Q: The target is a Veg family protein from Bacilli: MPTTLSSIKKDLEGRIGSEIMLVAQTGRKRQTERKGILTETYPSVFVVDLDPDENSFERVSYSYSDVLTRTVEIEFIGQAV

The starting antibody Fv, numbered sequentially along each chain, is: VH: EVQLQQSGAELVKPGASVKLSCTASGFTYYTYKSHWVKQRPEQGLEWIGRIDTSDGDTKYDPKFQGKATITADTSSNSAYLQLSSLTSEDTAVYYCSRSFTLAILHYWGQGTLVTVSA VL: DIQMTQSPSSLSASLGGKVTITCKASQDVGRFIAWYQHKPGKGPRLLIHYALIFYPGIPSRFSGSGSGRDYSFSISNLEPEDIATYYCLQGISPPTFGGGTKLEIK

A: All structures and binding outcomes here are predictions from modeled interfaces, not measurements.

Q: The first mutant combines VH F100→L, VL F32→Y and VL I53→R. The old side chains touch the target at I77 and G78, at P52 and F57, and at G17, respectively. Can it out-bind the starting design?

A: No, it is predicted to fall far short. VL Y32 hydrogen-bonds to target D49 and VL R53 to the target's I16 backbone, while VH L100 keeps only I77. The binder shifts, and VH L102 loses target E19 and D51, which may outweigh the new bonds. The starting design remains the template, the design that receives the next swaps.

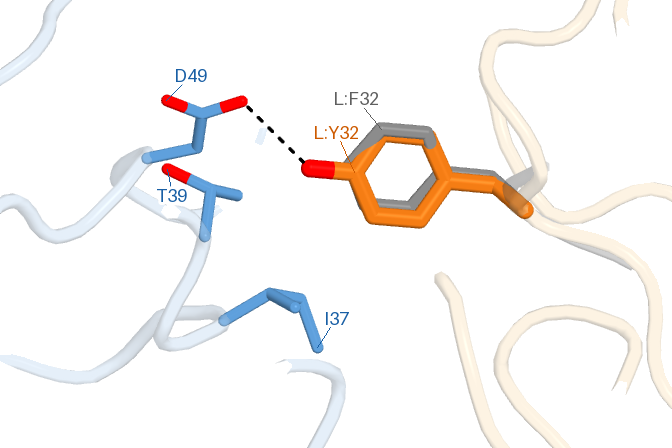
VL F32→Y near target I37, T39 and D49, with the old binder overlaid on the new pose, the old side chain gray, the new orange and the target blue. Throughout, dashed lines are the polar contacts of just the one model drawn; the text goes by what most predictions agree on, which may be fewer bonds.

Q: VL F32 rests against target P52 and F57, and VL P56 grazes target V81. What do VL F32→I and VL P56→A together do to affinity?

A: They lower predicted affinity sharply. No reliable docking arrangement emerges, so contacts cannot explain it, though losing the aromatic ring is a plausible cause.

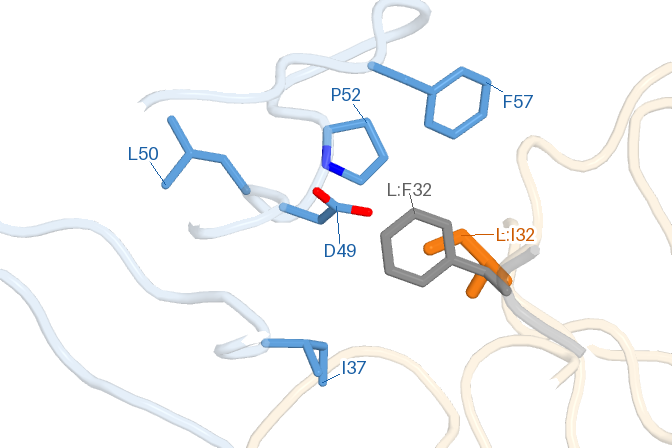
VL F32→I with target D49, P52 and F57.

Q: Next come VH Y30→K, VH T101→L and VL I92→F. VH Y30 has no stable contact, VH T101 touches target K35 and bonds through its backbone to E19, and VL I92 meets target P52 and F57. Does recognition improve?

A: Yes, predicted recognition improves, and this becomes the template. VH L101 keeps the backbone bond and nestles among target E19, I20, M21, K35 and I77. VL F92 touches P52, VH K30 has no firm partner, and VH K59 gains a salt bridge to target D53. Leucine plausibly helps by covering nonpolar surface on the target's strands, but the swaps share the credit.

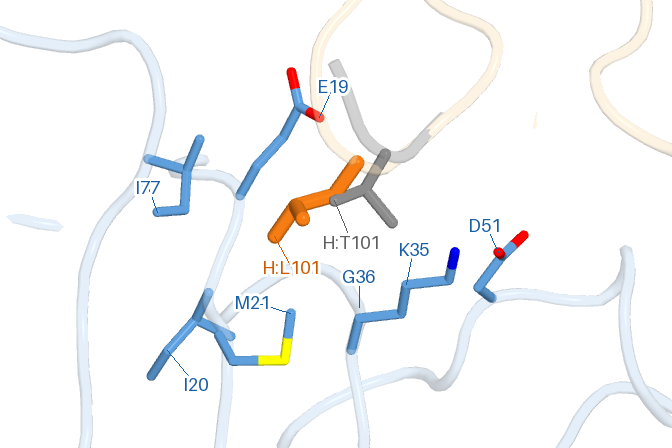
VH T101→L among target E19, I20, M21, K35 and I77.

Q: VL G91 only brushes target P52. True or false: with VL G91→A, the binder no longer binds as well as the template.

A: True, it is predicted to bind less well. The alanine finds no lasting contact, and VH I104 loses target E19. Even a methyl group may disturb how the binder's loops fit together.

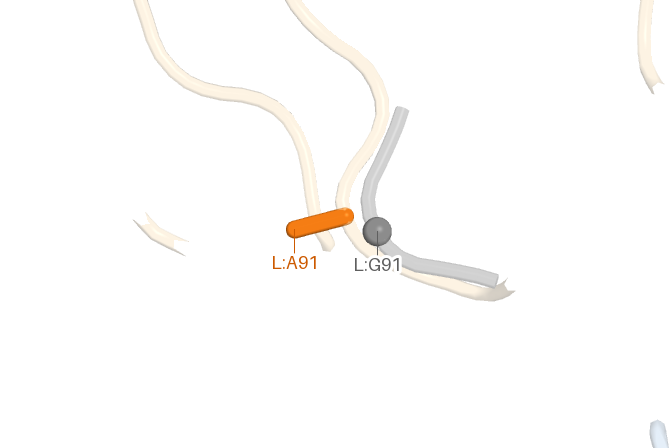
VL G91→A, with no target residue near enough to draw.

Q: VH L102, in CDR-H3, lies against target E19, G36, I37 and D51, and its backbone bonds to E19. Could VH L102→R boost binding?

A: No, predicted binding drops. The residue now hydrogen-bonds to target D51 and the P52 backbone, giving up its former packing and the E19 bond. Despite the acids nearby, a snug nonpolar fit seems to matter more than positive charge.

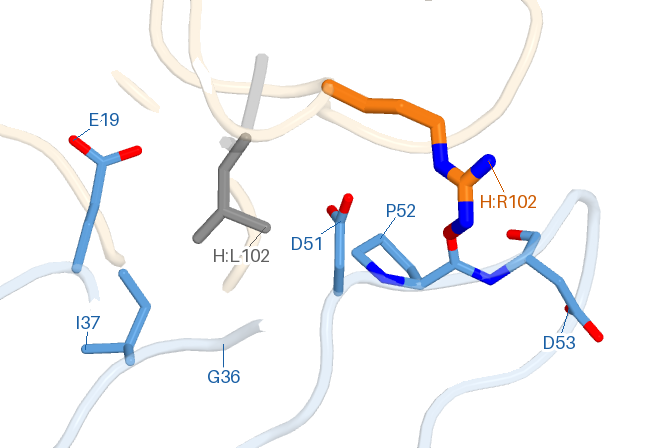
VH L102→R near target E19, I37, D51 and P52.

Q: Now take VH L102→F, VL F32→Y and VL S93→K. The leucine holds that same site, VL F32 touches target D49 and P52, and VL S93 skims target D53. Can this mutant beat the template?

A: No, it falls short in the prediction. VL Y32 adds bonds to the target's D49 and L50 backbone, and VL K93 grazes E54. But VH F102 is left with just a backbone bond to D51, suggesting that the ring fits leucine's niche poorly.

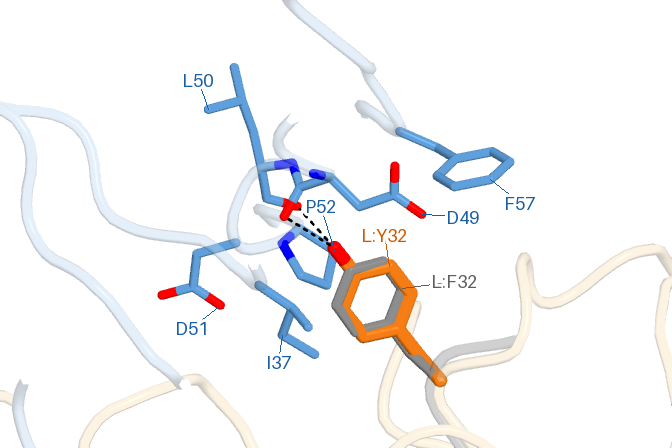
VL F32→Y beside target I37, D49, L50, P52 and F57.

Q: VH R50 forms a salt bridge with target D53. How does VH R50→A affect affinity?

A: It lowers predicted affinity. Alanine cannot replace the bridge, and the one from VH K59 to D53 also disappears. A new backbone bond from VL S93 apparently cannot make up for leaving that acid without its positive partners.

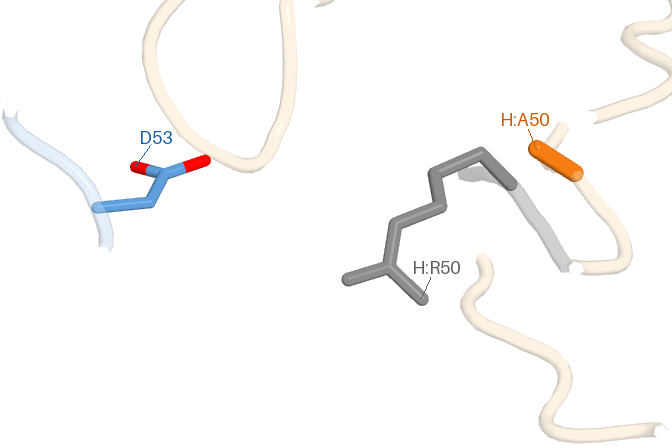
VH R50→A near target D53.

Q: VL Y50 covers target I37, T39 and D49 and hydrogen-bonds to D49, while VL S93 just reaches D53. Do VL Y50→R and VL S93→H improve recognition?

A: No, predicted recognition worsens. VL R50 makes a salt bridge with D49 and keeps I37 but loses T39, and VL H93 has no stable partner. Tyrosine may suit this mixed surface by offering both a broad ring and a hydrogen bond.

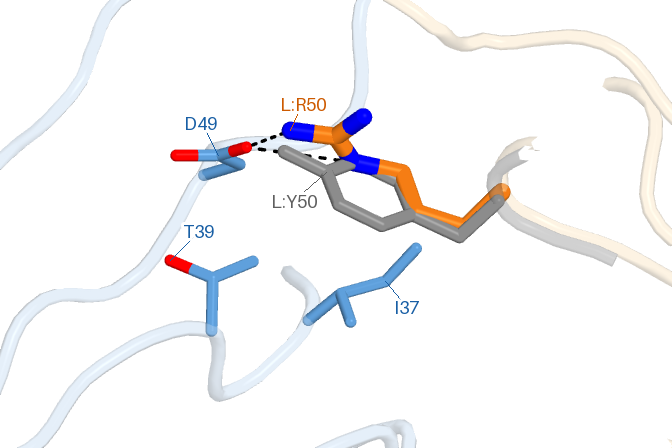
VL Y50→R with target I37, T39 and D49.

Q: Consider VH L101→F, VH I104→L and VL I53→M. The old residues touch the target's patch around I20 and M21, its E19 and its G17, respectively. True or false: this mutant binds less well than the template.

A: True, according to the prediction. VH F101 keeps leucine's partners and VL M53 adds target T39, but VH L104 hardly reaches E19. Looser packing there may contribute, though the contacts explain little.

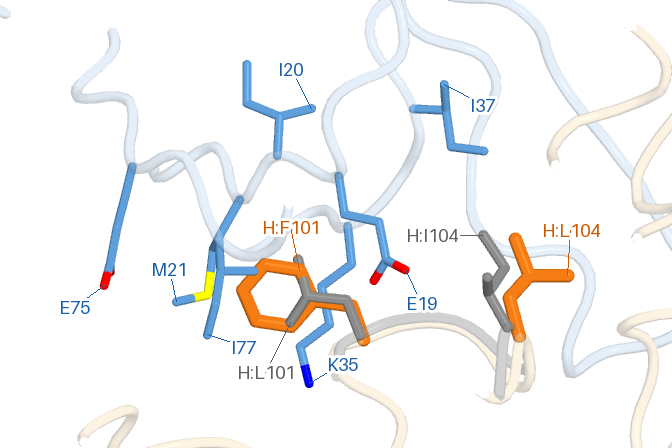
VH L101→F and VH I104→L near target E19, I20, M21 and I77.

Q: VH F100 sits against target I77 and G78. Could VH F100→Y strengthen binding?

A: Yes, predicted binding strengthens, and this is the new template. The tyrosine keeps I77 but not G78, and VH Y29 now meets I77 too. No hydrogen bond appears for the hydroxyl, so the gain may reflect subtler packing around I77.

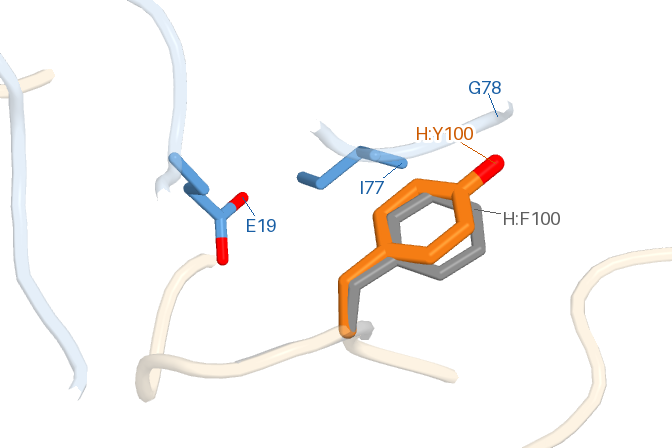
VH F100→Y beside target I77 and G78.

Q: VL G30 makes faint contact with target D49 and F57, and VL Y55 has no steady contact. Can a mutant with VL G30→R and VL Y55→Q out-bind the template?

A: Yes, it is predicted to, and both swaps carry forward. VL R30 forms salt bridges with target D49 and E58 and hydrogen-bonds to the backbone of L50 and E58. VL Q55 makes no lasting contact. A long, positive side chain reaching two acids is the likely explanation, though it is not tested alone.

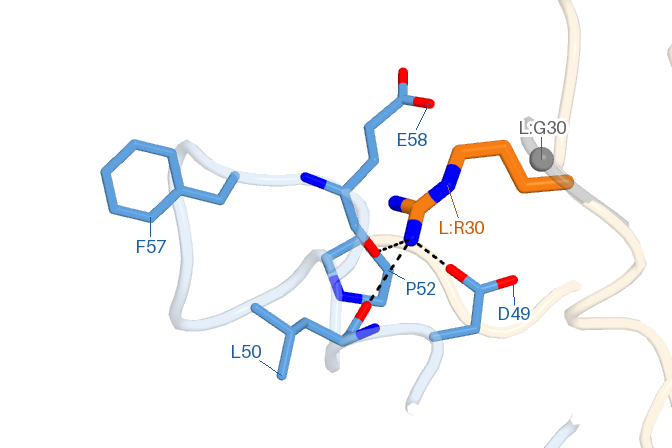
VL G30→R among target D49, L50 and E58.

Q: VH Y100 touches target I77, VH L101 fills the I20 and M21 patch, and VL S93 brushes target D53. What do VH Y100→F, VH L101→F and VL S93→D do to affinity?

A: Predicted affinity falls. VH F101 stops packing against target E19, and VL D93 bonds through its backbone to D53 but puts two negative charges together. A salt bridge that VH K30 makes with target E75 in this template is also lost. Repulsion and undoing the helpful tyrosine may both contribute.

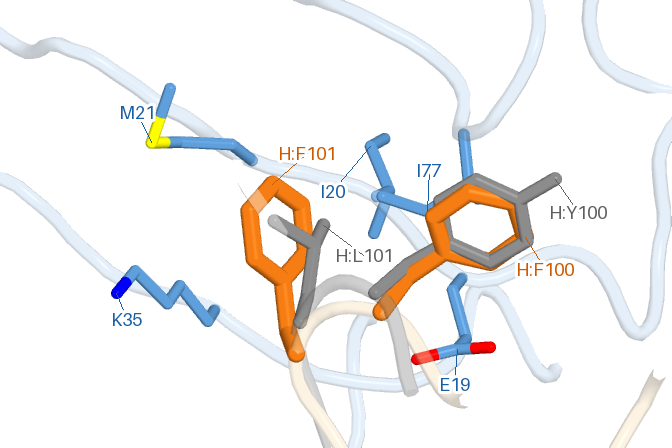
VH L101→F and VH Y100→F near target E19, M21 and I77.

Q: VH L102 contacts target E19, G36, I37 and D51, VL F92 contacts P52, and VL S93 skims D53. Do VH L102→V, VL F92→Y and VL S93→Y improve recognition?

A: No, predicted recognition is far worse. VL Y92 adds target F57 and VL Y93 bonds to N55, but VH V102 misses I37, and VH L101 loses I77. Valine may be too short, and new salt bridges elsewhere do not rescue the mutant.

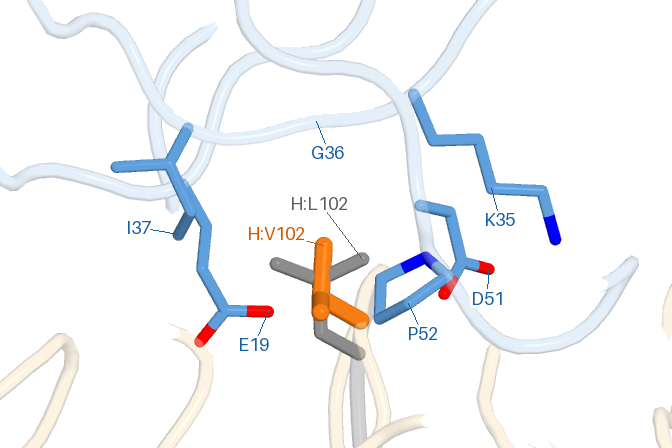
VH L102→V with target E19, G36, I37 and D51.

Q: VH T31 has no stable contact, while VH L102 sits between target E19 and I37. True or false: with VH T31→K and VH L102→K, binding falls below the template's.

A: True, and by a wide predicted margin. VH K31 only grazes target E33. VH K102 pairs with D53 but abandons the leucine's site, and VH L101 loses target M21. As with arginine, charge seems a poor trade for that packing.

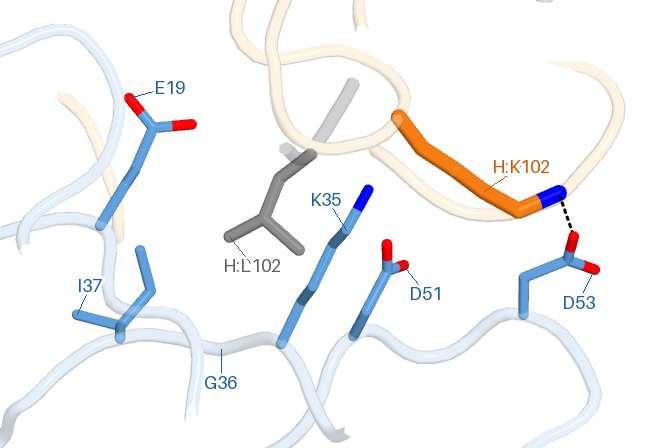
VH L102→K near target E19, I37 and D53.

Q: VH K30 pairs with target E75, and both CDR-H3 leucines pack on the target's strands and bond to E19 through their backbones. Could VH K30→H, VH L101→Y and VH L102→Q boost binding?

A: No, predicted binding drops steeply. VH H30 loses the salt bridge, VH Y101 moves toward target I37 and D51, and VH Q102 toward D53. Both backbone bonds to E19 vanish, which probably unseats the loop.

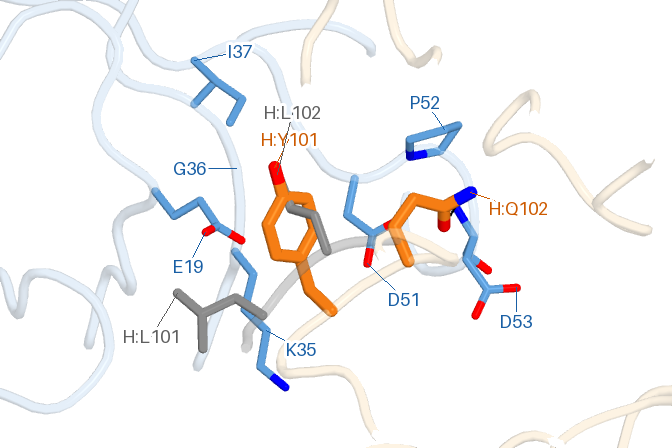
VH L101→Y and VH L102→Q near target E19, I37, D51 and D53.

Q: VL F32 leans on target D49 and P52, and VL G91 brushes P52. Can VL F32→L with VL G91→Q outdo the template?

A: No, the pair is predicted to bind less well. VL L32 keeps only P52, VL Q91 finds no partner, and the salt bridges from VL R30 to target D49 and VH K30 to E75 break. Lost ring coverage or crowding at VL 91 could be responsible.

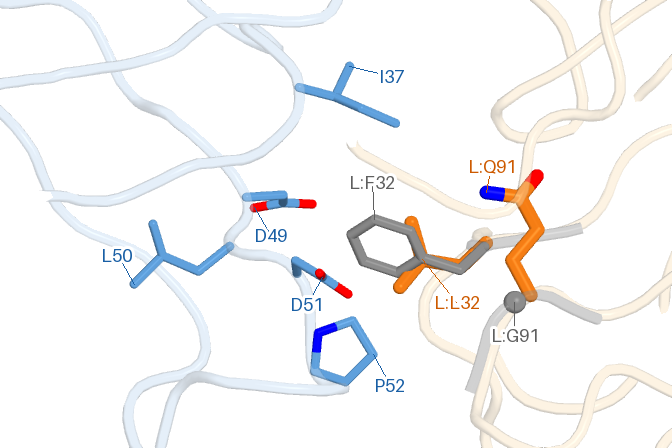
VL F32→L and VL G91→Q near target D49 and P52.

Q: VH L101 covers the target's I20 and M21 patch, VL R30 bridges its D49 and E58, and VL I53 touches its G17. What do VH L101→F, VL R30→I and VL I53→R do to affinity?

A: They greatly reduce predicted affinity. The placement is too uncertain to read contacts, though isoleucine cannot supply arginine's salt bridges.

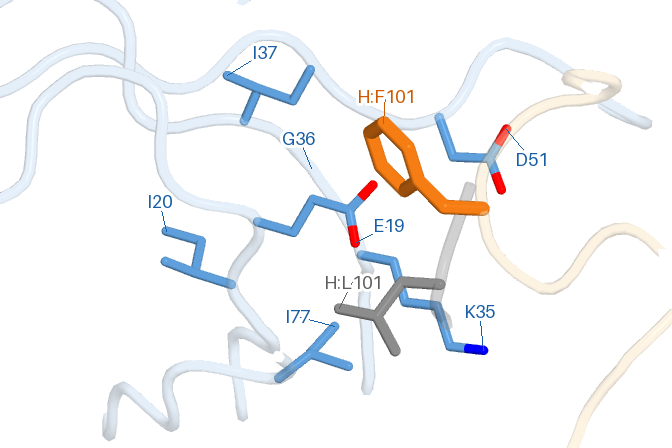
VH L101→F near target E19, I20, K35 and I77.

Q: In this template VH R50 has no steady contact, and VL F32 touches target D49 and P52. Do VH R50→L and VL F32→V improve recognition?

A: No, predicted recognition worsens greatly. Neither new residue holds the target, the binder shifts, and VH L101 loses target I20. The ring at VL 32 may help keep the binder seated, though the VH swap could also matter.

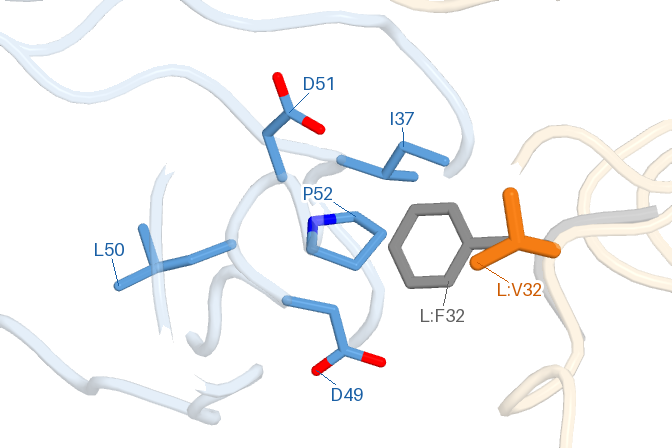
VL F32→V near target D49 and P52.

Q: Which design is best overall?

A: The one carrying VH Y30→K, F100→Y and T101→L with VL G30→R, Y55→Q and I92→F. It has a confidently modeled interface and is predicted to bind far better than the start: VH: EVQLQQSGAELVKPGASVKLSCTASGFTYKTYKSHWVKQRPEQGLEWIGRIDTSDGDTKYDPKFQGKATITADTSSNSAYLQLSSLTSEDTAVYYCSRSYLLAILHYWGQGTLVTVSA VL: DIQMTQSPSSLSASLGGKVTITCKASQDVRRFIAWYQHKPGKGPRLLIHYALIFQPGIPSRFSGSGSGRDYSFSISNLEPEDIATYYCLQGFSPPTFGGGTKLEIK

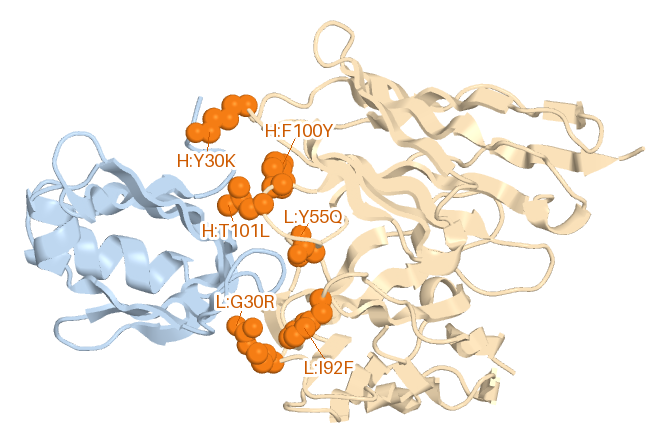
The final complex, with the target pale blue, the binder pale orange and changed side chains as orange spheres.

Q: What does this target want from a binder?

A: The predictions favor leucines at VH 101 and 102, covering the target's strands around I20, M21 and I37 while their backbones bond to its E19. VH I104 and H106 also engage E19. Aromatic residues surround this core: VH Y100 on target I77, VL Y50 across target I37, T39 and D49, and VL F32 and F92 on target P52. Positive side chains suit the rim, with VL R30 reaching target D49 and E58, VH K30 reaching E75, and VH K59, at times with VH R50, reaching D53.

Single swaps argue against arginine at VH 102, removing the arginine at VH 50, and enlarging VL G91. Combined swaps suggest, less firmly, avoiding other replacements for either leucine, smaller side chains at VL 32, and an acid facing target D53. Added charge looks most useful when it leaves the central packing intact.